# Side-chain requirements of an antibody Fv designed against a DUF3277 family protein

The target is a DUF3277 family protein from Pseudomonadota, possibly a single domain of it, with the sequence: MSAKTYAPGQVKIVMGAVALSGLAEDTFVTVAEIGEGITSVSGADGEVARSMSRDSRLRITVTLLQTSASNALLTAMHQADKASDGQGALPVAVTDLRGKSLHAADSAWIVKMPDAGYAAKSGNREWVIETGPSINVIGGNS

The starting antibody Fv is: VH: QVQLQESGPGLVKPSETLSLTCTVSGFSDTFPIDHWVRQAPGKGLEWLGVIFNNVITRYNTPFTSRLTISVDTSKNQFSLKLSSVTAADTAVYYCAREEDNSLAHWGQGTLVTVSS VL: EIVLTQSPDFQSVTPKEKVTITCRASQSVVFALHWYQQKPDQSPKLLIKHATELMSGIPSRFSGSGSGTDFTLTINSLEAEDAATYYCQQVLLYPLTFGQGTKLEIK

Backbone model:
Amino acid sequence: MSAKTYAPGQVKIVMGAVALSGLAEDTFVTVAEIGEGITSVSGADGEVARSMSRDSRLRITVTLLQTSASNALLTAMHQADKASDGQGALPVAVTDLRGKSLHAADSAWIVKMPDAGYAAKSGNREWVIETGPSINVIGGNS
Amino acid sequence: QVQLQESGPGLVKPSETLSLTCTVSGFSDTFPIDHWVRQAPGKGLEWLGVIFNNVITRYNTPFTSRLTISVDTSKNQFSLKLSSVTAADTAVYYCAREEDNSLAHWGQGTLVTVSS
Amino acid sequence: EIVLTQSPDFQSVTPKEKVTITCRASQSVVFALHWYQQKPDQSPKLLIKHATELMSGIPSRFSGSGSGTDFTLTINSLEAEDAATYYCQQVLLYPLTFGQGTKLEIK
């Protein structure tokens, strides 16, 4: 087996028509399911039932440098969504261009403005995006 | 040196379906972002739609009921189908590949005339 | 939908003059605006991305400025080869939109 490669610079985060830049150095994006896909309950006699959920909503958290120009773009998207009374849902995708992972939804929105901290050293801005129905595929790299 | 080339019939009859293919060579992304843009003779550029990550499409509002953009990854091709065409759909059709939010790579364009 | 209005629609210009083309957006696009050049019978060519970033291989006489709703493309010393139609494009929100175009011709 030859070595396999992951290149963090080849992870693309697209919100609407905009690829985000100025990502934080460490963990700059996380993708999490909001609901649980399969749950279970145990009855009084120990019998187990499983429930299958169709909830495929994702929470995508993108951490940008405080200095990122993308903060202004996300601000404008959030403001436009609020001004349109909720008609501003946008597609979102997180892809690994050197791999087979894809996290995408046709409908997504910025949940709220990030907390804005100011300190002697430059910090980060954490943007939370939630989706409607999604494609969530975790794959490997070559 | 991504290169794009449109292909398809140059003449389409009214009410039929306009079908074009864009062949991409030079660079292969796993999840490209590809667009169709058209330009009626003597007029400006009109964005038609995008397909990204091979599955997510967005279409310009007037075309949502008539336009389909699809991908054939085995041939490095993406396609446009526009149904129920009229003379108003006569235009030069361009395919384009996005790079850093911009349409950095364009095909040469192909004229499609809608005429009986 | 974000409407982009360019000004002027047409301008006849003399070589070596400074040319300014404006693009006004119906709502803020921050810096999510690009400029394209299209010569007759050619595909559009990306000149400037993100309002101010000159693409590689584009002459330095081209520059872009502005943010929010008001954007400007400047050609500091026009050359004959710059006769073309210029388009701005916003990429903040779908549908993506182009300005109506500005045609420059040589006097």

The site is largely hydrophobic. It comprises a helical face (Ala69, Ala72, Leu73, Ala76, Met77), a strand surface (Lys12, Val14, Ala93, Thr95, Leu102, Ala104, Ala105) and loops bearing Gly16 to Ala19, Leu90, Pro91, Leu97 and Asp106. Antibody residues are marked VH or VL and numbered sequentially along each chain; unmarked residues belong to the target.

Each candidate is made from, and compared with, the best design so far, termed the parent sequence. All structures and outcomes are computed predictions, plausible but untested by experiment.

## Contacts with the strands and the helical face

The first candidate, VH p.Ile56His/VL p.Leu92Ile, is expected to be a much weaker binder. In the parent sequence, VH Ile56 of CDR-H2 rests on Ala104 and Ala105, while VL Leu92 of CDR-L3 covers Leu73, Ala76 and Met77. The candidate cannot be placed reliably on the target. A polar ring against the alanines or altered branching against the helix could be responsible.

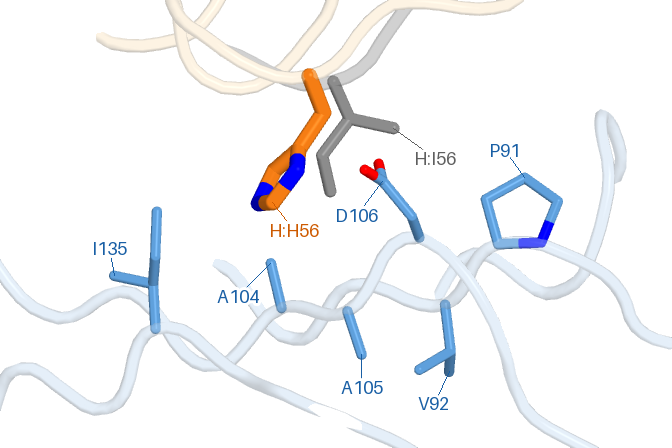
VH p.Ile56His, with the old side chain in gray, the new one in orange and target residues, including Ala104 and Ala105, in blue. In every panel, a dashed line is a polar contact in that particular model; a bond that most other predictions lack is treated as absent in the text.

VH p.Phe31Tyr/VL p.Val30Ile is also predicted to bind much more weakly. VH Phe31 of CDR-H1 lies against Thr95 and Leu102, and VL Val30 of CDR-L1 against Ala72 and Leu73. The swaps add only a hydroxyl and a methylene, yet no dependable complex results, suggesting that at least one position has little tolerance for extra bulk or polarity.

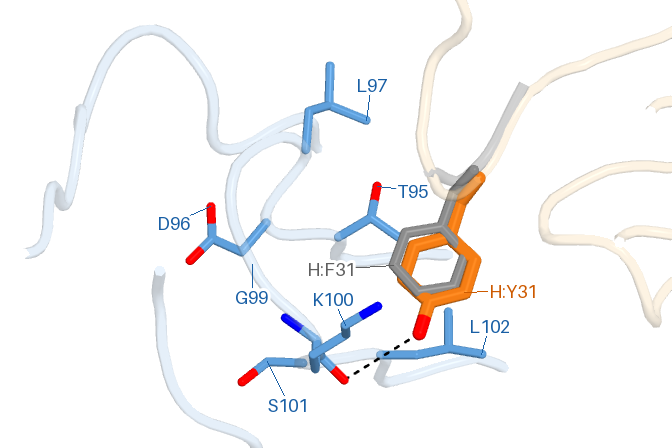
VH p.Phe31Tyr beside target Thr95, Leu97 and Leu102.

With VH p.Thr57Ala, expected binding is essentially unchanged, and the parent sequence stands. This CDR-H2 threonine only grazes Asp106, and alanine makes no lasting contact, so the hydroxyl appears to contribute little.

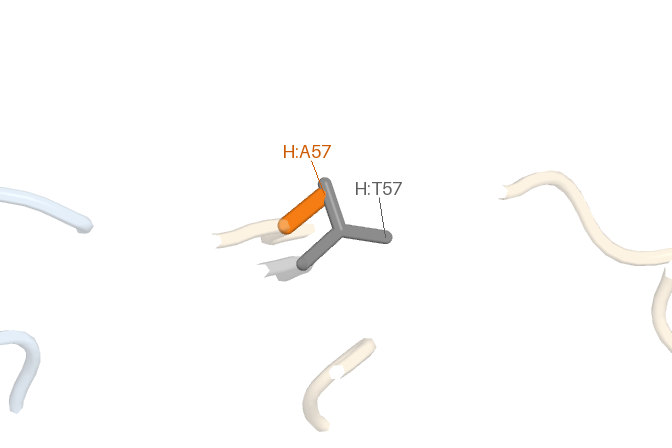
VH p.Thr57Ala, with no target residue near enough to be drawn.

A weaker binder is expected from VL p.Phe31Pro/VL p.Leu93Lys. The swaps remove a CDR-L1 ring from Ala69 and Leu73 and a CDR-L3 leucine from Leu90, leaving the binding mode uncertain. Proline restricts the backbone and lysine brings charge to a nonpolar contact; either might account for the loss.

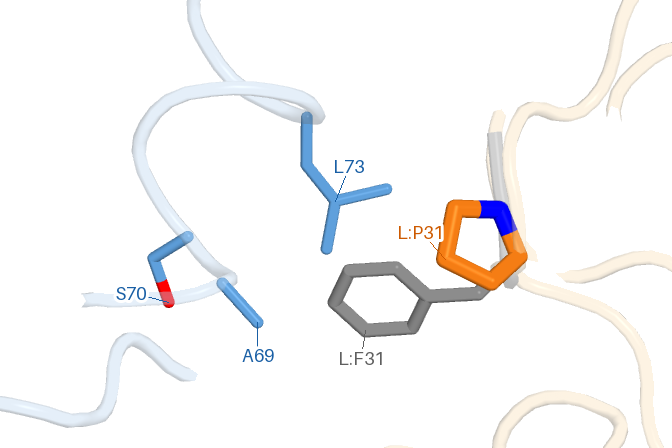
VL p.Phe31Pro facing target Ala69, Ser70 and Leu73.

The candidate VL p.Leu92Val/VL p.Leu93Met is expected to be a much weaker binder. The original leucines meet the helix (Leu73, Ala76, Met77) and Leu90, respectively. Both replacements are nonpolar, but the model finds no convincing arrangement for the complex. Hydrophobicity alone therefore seems insufficient, with shape mattering at one or both positions.

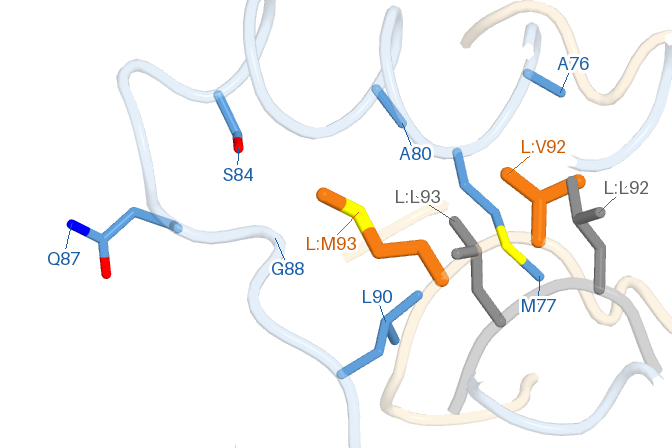
VL p.Leu92Val/VL p.Leu93Met near target Ala76, Met77 and Leu90.

On its own, VL p.Phe31Val gives a much weaker predicted binder. This isolates the side chain that lies over Ala69 and Leu73. The new contacts cannot be assigned, but a short residue branched at its β-carbon may be poorly shaped for this position beside the helix.

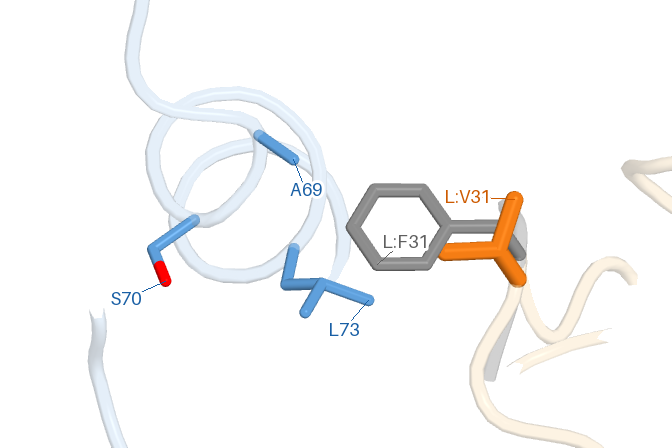
VL p.Phe31Val opposite target Ala69 and Leu73.

VH p.Ile56Arg is expected to weaken binding. Isoleucine offers Ala104 and Ala105 a compact nonpolar surface, which a long, charged side chain probably matches poorly. Although Asp106 is nearby, no trustworthy structure emerges to support a compensating salt bridge.

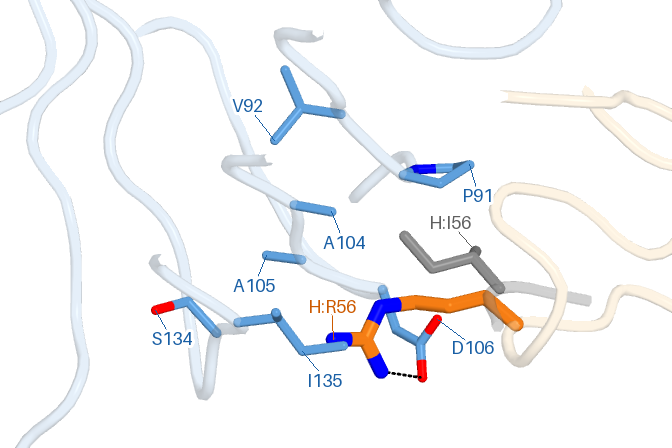
VH p.Ile56Arg with target Ala104, Ala105 and Asp106.

## The target loop from Gly16 to Ala19

For VH p.Asn101Met/VL p.Phe31Trp, the prediction is a weaker binder. VH Asn101 of CDR-H3 sits against Val18 and Ala19 and hydrogen-bonds to the Ala19 backbone. Methionine lacks its amide, while tryptophan enlarges the ring facing Ala69 and Leu73. The complex is poorly defined, and the two effects cannot be separated.

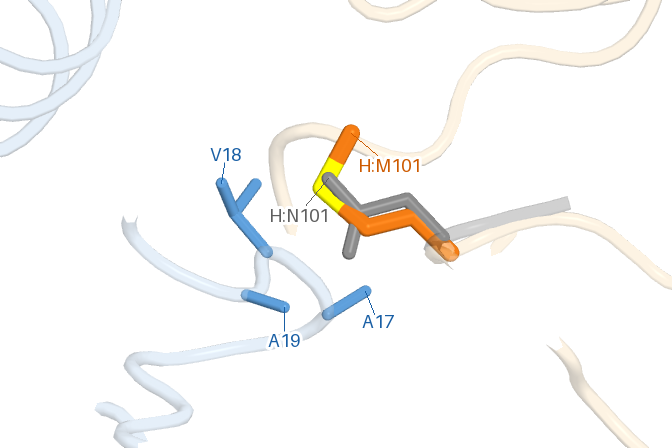
VH p.Asn101Met alongside target Ala17, Val18 and Ala19.

VL p.Tyr94Val is likewise expected to be a weaker binder. The CDR-L3 tyrosine contacts Gly16, Ala17 and Pro91 and forms a hydrogen bond with the Gly16 backbone. Valine is probably too short to span these loops, although its placement is unresolved. The starting design remains the parent sequence.

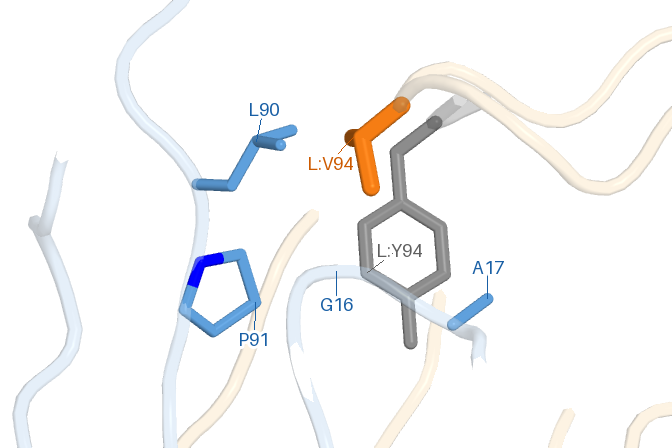
VL p.Tyr94Val among target Gly16, Ala17 and Pro91.

## The strand surface and its surroundings

The candidate VH p.Phe52Ile/VH p.Asn53Phe is expected to be a much stronger binder and becomes the parent sequence. Previously, VH Phe52 contacts Pro91 and Ala93, and VH Asn53 reaches only Leu102. The swaps effectively move the aromatic ring one position along CDR-H2: VH Phe53 spreads across Val14, Ala93, Thr95 and Leu102, while VH Ile52 has no persistent partner.

Elsewhere, VH Phe31 gains Lys100, VH Val55 gains Leu102 and VH Ile56 gains Pro91, whereas VL Leu93 leaves Leu90 and VL Tyr94 loses its hydrogen bond. Covering the mostly nonpolar strands with a ring plausibly outweighs these losses, though neither swap is tested alone.

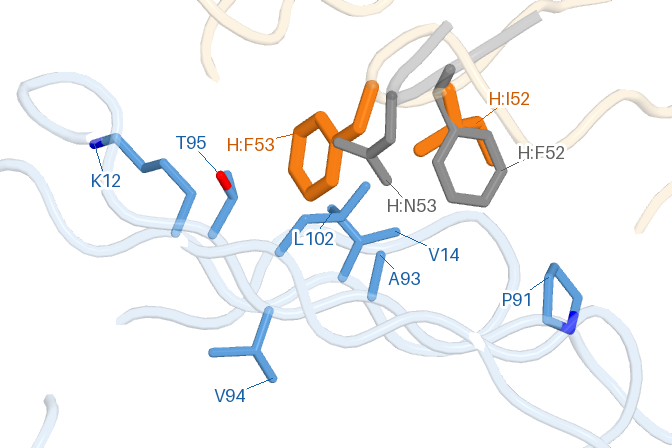
VH p.Phe52Ile/VH p.Asn53Phe over target Val14, Pro91, Ala93, Thr95 and Leu102.

VH p.Val55Ile/VL p.Ala32Thr is predicted to bind about as well as the parent sequence and is not retained. In CDR-L1, threonine firms up a marginal contact with Leu73. In CDR-H2, isoleucine keeps Ile135 but gives up Leu102. VH Phe31 also loses Lys100, and VH Asn101 its packing against Ala19, so gains and losses may cancel.

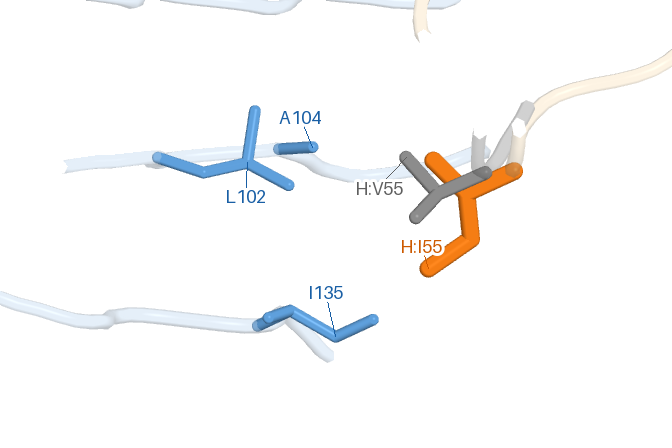
VH p.Val55Ile near target Leu102, Ala104 and Ile135.

No appreciable change is expected from VH p.Phe31Met/VL p.Phe31Leu, which is also set aside. VH Met31 keeps Thr95 but not Lys100 or Leu102, and VL Leu31 loses Ala69 and merely brushes Leu73. The thinner contacts do not explain the neutral outcome. Neither ring seems essential here: leucine may suit VL position 31 better than valine does, or the remodelled CDR-H2 may make that position less critical.

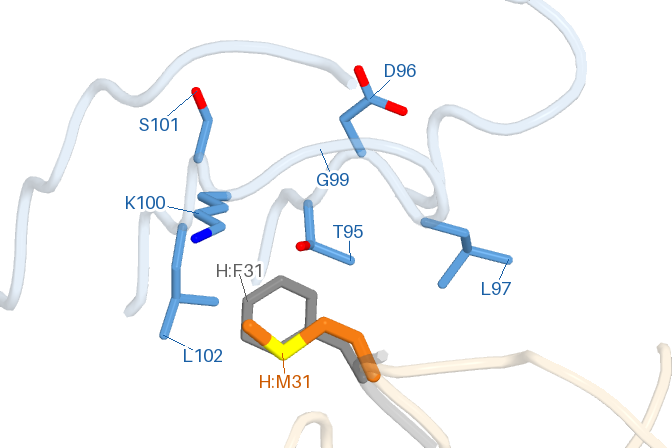
VH p.Phe31Met beside target Thr95, Lys100 and Leu102.

VH p.Ile56Tyr/VH p.Asn101Asp is expected to be a much weaker binder. VH Tyr56 leaves Pro91, keeps Ala104 and extends to Ala105, Asp106 and Ile135. VH Asp101 preserves the asparagine's contacts, including the hydrogen bond, and adds Ala17. Around them, VH Phe53 trades Val14 for Ala104, VH Thr30 loses its hydrogen bond to the Leu97 backbone and VH Phe31 loses Lys100, while VH Ile52 picks up Pro91 and VL Leu93 picks up Ala80.

Broader contact is thus no guarantee of improvement. The cost may come from burying a carboxylate against an uncharged loop, or from tyrosine displacing its neighbours.

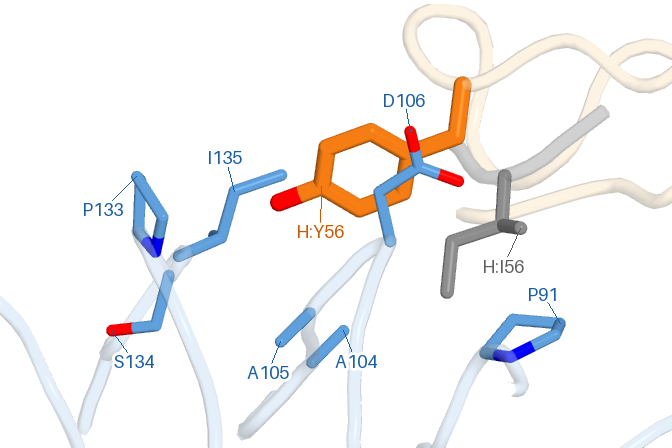
VH p.Ile56Tyr against target Ala104, Ala105, Asp106 and Ile135.

## CDR-L3 opposite Ala17

A stronger binder is expected from VL p.Val91His, and the swap is carried forward. Valine only skims Ala17 and Val18, whereas histidine settles against Ala17, probably because its flat ring reaches farther. VH Ile56 shifts from Pro91 to Ala105, VH Phe31 loses Lys100, and VH Arg58 loses its salt bridge to Asp106, which therefore appears dispensable in this setting.

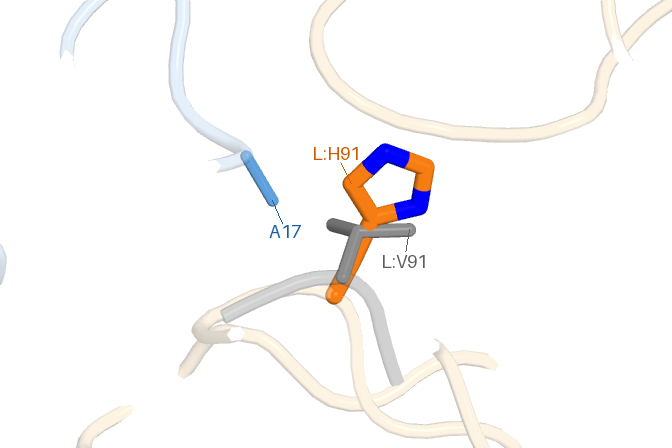
VL p.Val91His next to target Ala17.

The candidate VH p.Phe31Tyr/VL p.His91Asp is expected to be a much weaker binder and is not kept. In the parent sequence as now modelled, VH Phe31 lies among Lys12, Val14, Ala19 and Leu97; tyrosine instead meets Thr95 and Leu97. VL Asp91 scarcely reaches Ala17 and Val18. Renewed contacts of VH Ile56 with Pro91 and VL Leu92 with Ala76 do not compensate, nor does the restored VH Arg58 salt bridge. Both swaps add polarity beside largely nonpolar surfaces, and either could be at fault.

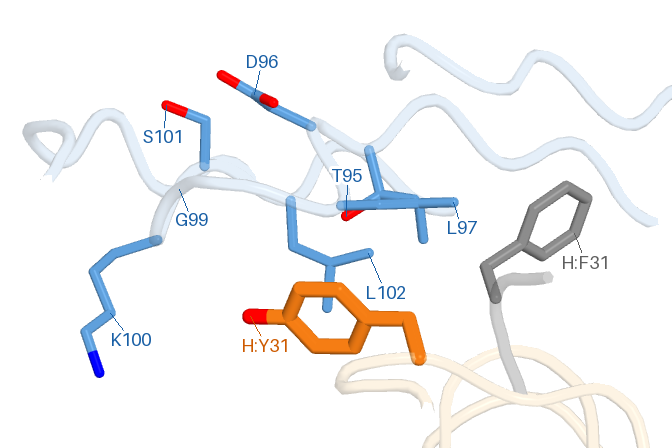
VH p.Phe31Tyr, with the old binder superposed on the new pose, near target Thr95, Leu97 and Leu102.

## The interface as a whole

The best design of the series carries VH p.Phe52Ile/VH p.Asn53Phe/VL p.Val91His. Its interface is modelled with confidence, and it is expected to be a much stronger binder than the starting Fv.

Its sequence is: VH: QVQLQESGPGLVKPSETLSLTCTVSGFSDTFPIDHWVRQAPGKGLEWLGVIIFNVITRYNTPFTSRLTISVDTSKNQFSLKLSSVTAADTAVYYCAREEDNSLAHWGQGTLVTVSS VL: EIVLTQSPDFQSVTPKEKVTITCRASQSVVFALHWYQQKPDQSPKLLIKHATELMSGIPSRFSGSGSGTDFTLTINSLEAEDAATYYCQQHLLYPLTFGQGTKLEIK

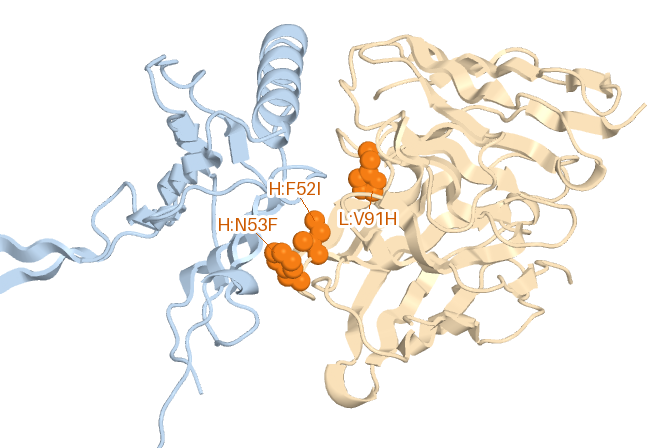
The final complex, with the target in pale blue, the binder in pale orange and side chains that differ from the start as orange spheres.

On the strands, the predictions favor nonpolar cover from CDR-H2. VH Phe53, paired with VH Ile52, places a ring over Lys12, Val14, Ala93 and Thr95, while aliphatic VH Val55 and VH Ile56 meet Leu102, Ala104 and Ala105. On the helix, they favor keeping VL Val30 and VL Leu92, with phenylalanine at VL position 31, although leucine there is tolerated alongside VH Met31 once CDR-H2 is remodelled. At the loop from Gly16 to Ala19, they favor rings at VL His91 and VL Tyr94 and a neutral amide at VH Asn101 for hydrogen bonding to the backbone.

The clearest choices to avoid, each tested alone, are valine at VL 31 or VL 94 and arginine at VH 56. Paired swaps also cast suspicion on tyrosine at VH 31, polar rings at VH 56, β-branched residues at VL 92 and aspartate at VH 101 or VL 91. Overall, the predictions favor well-fitted, uncharged side chains over added charge or a merely larger footprint.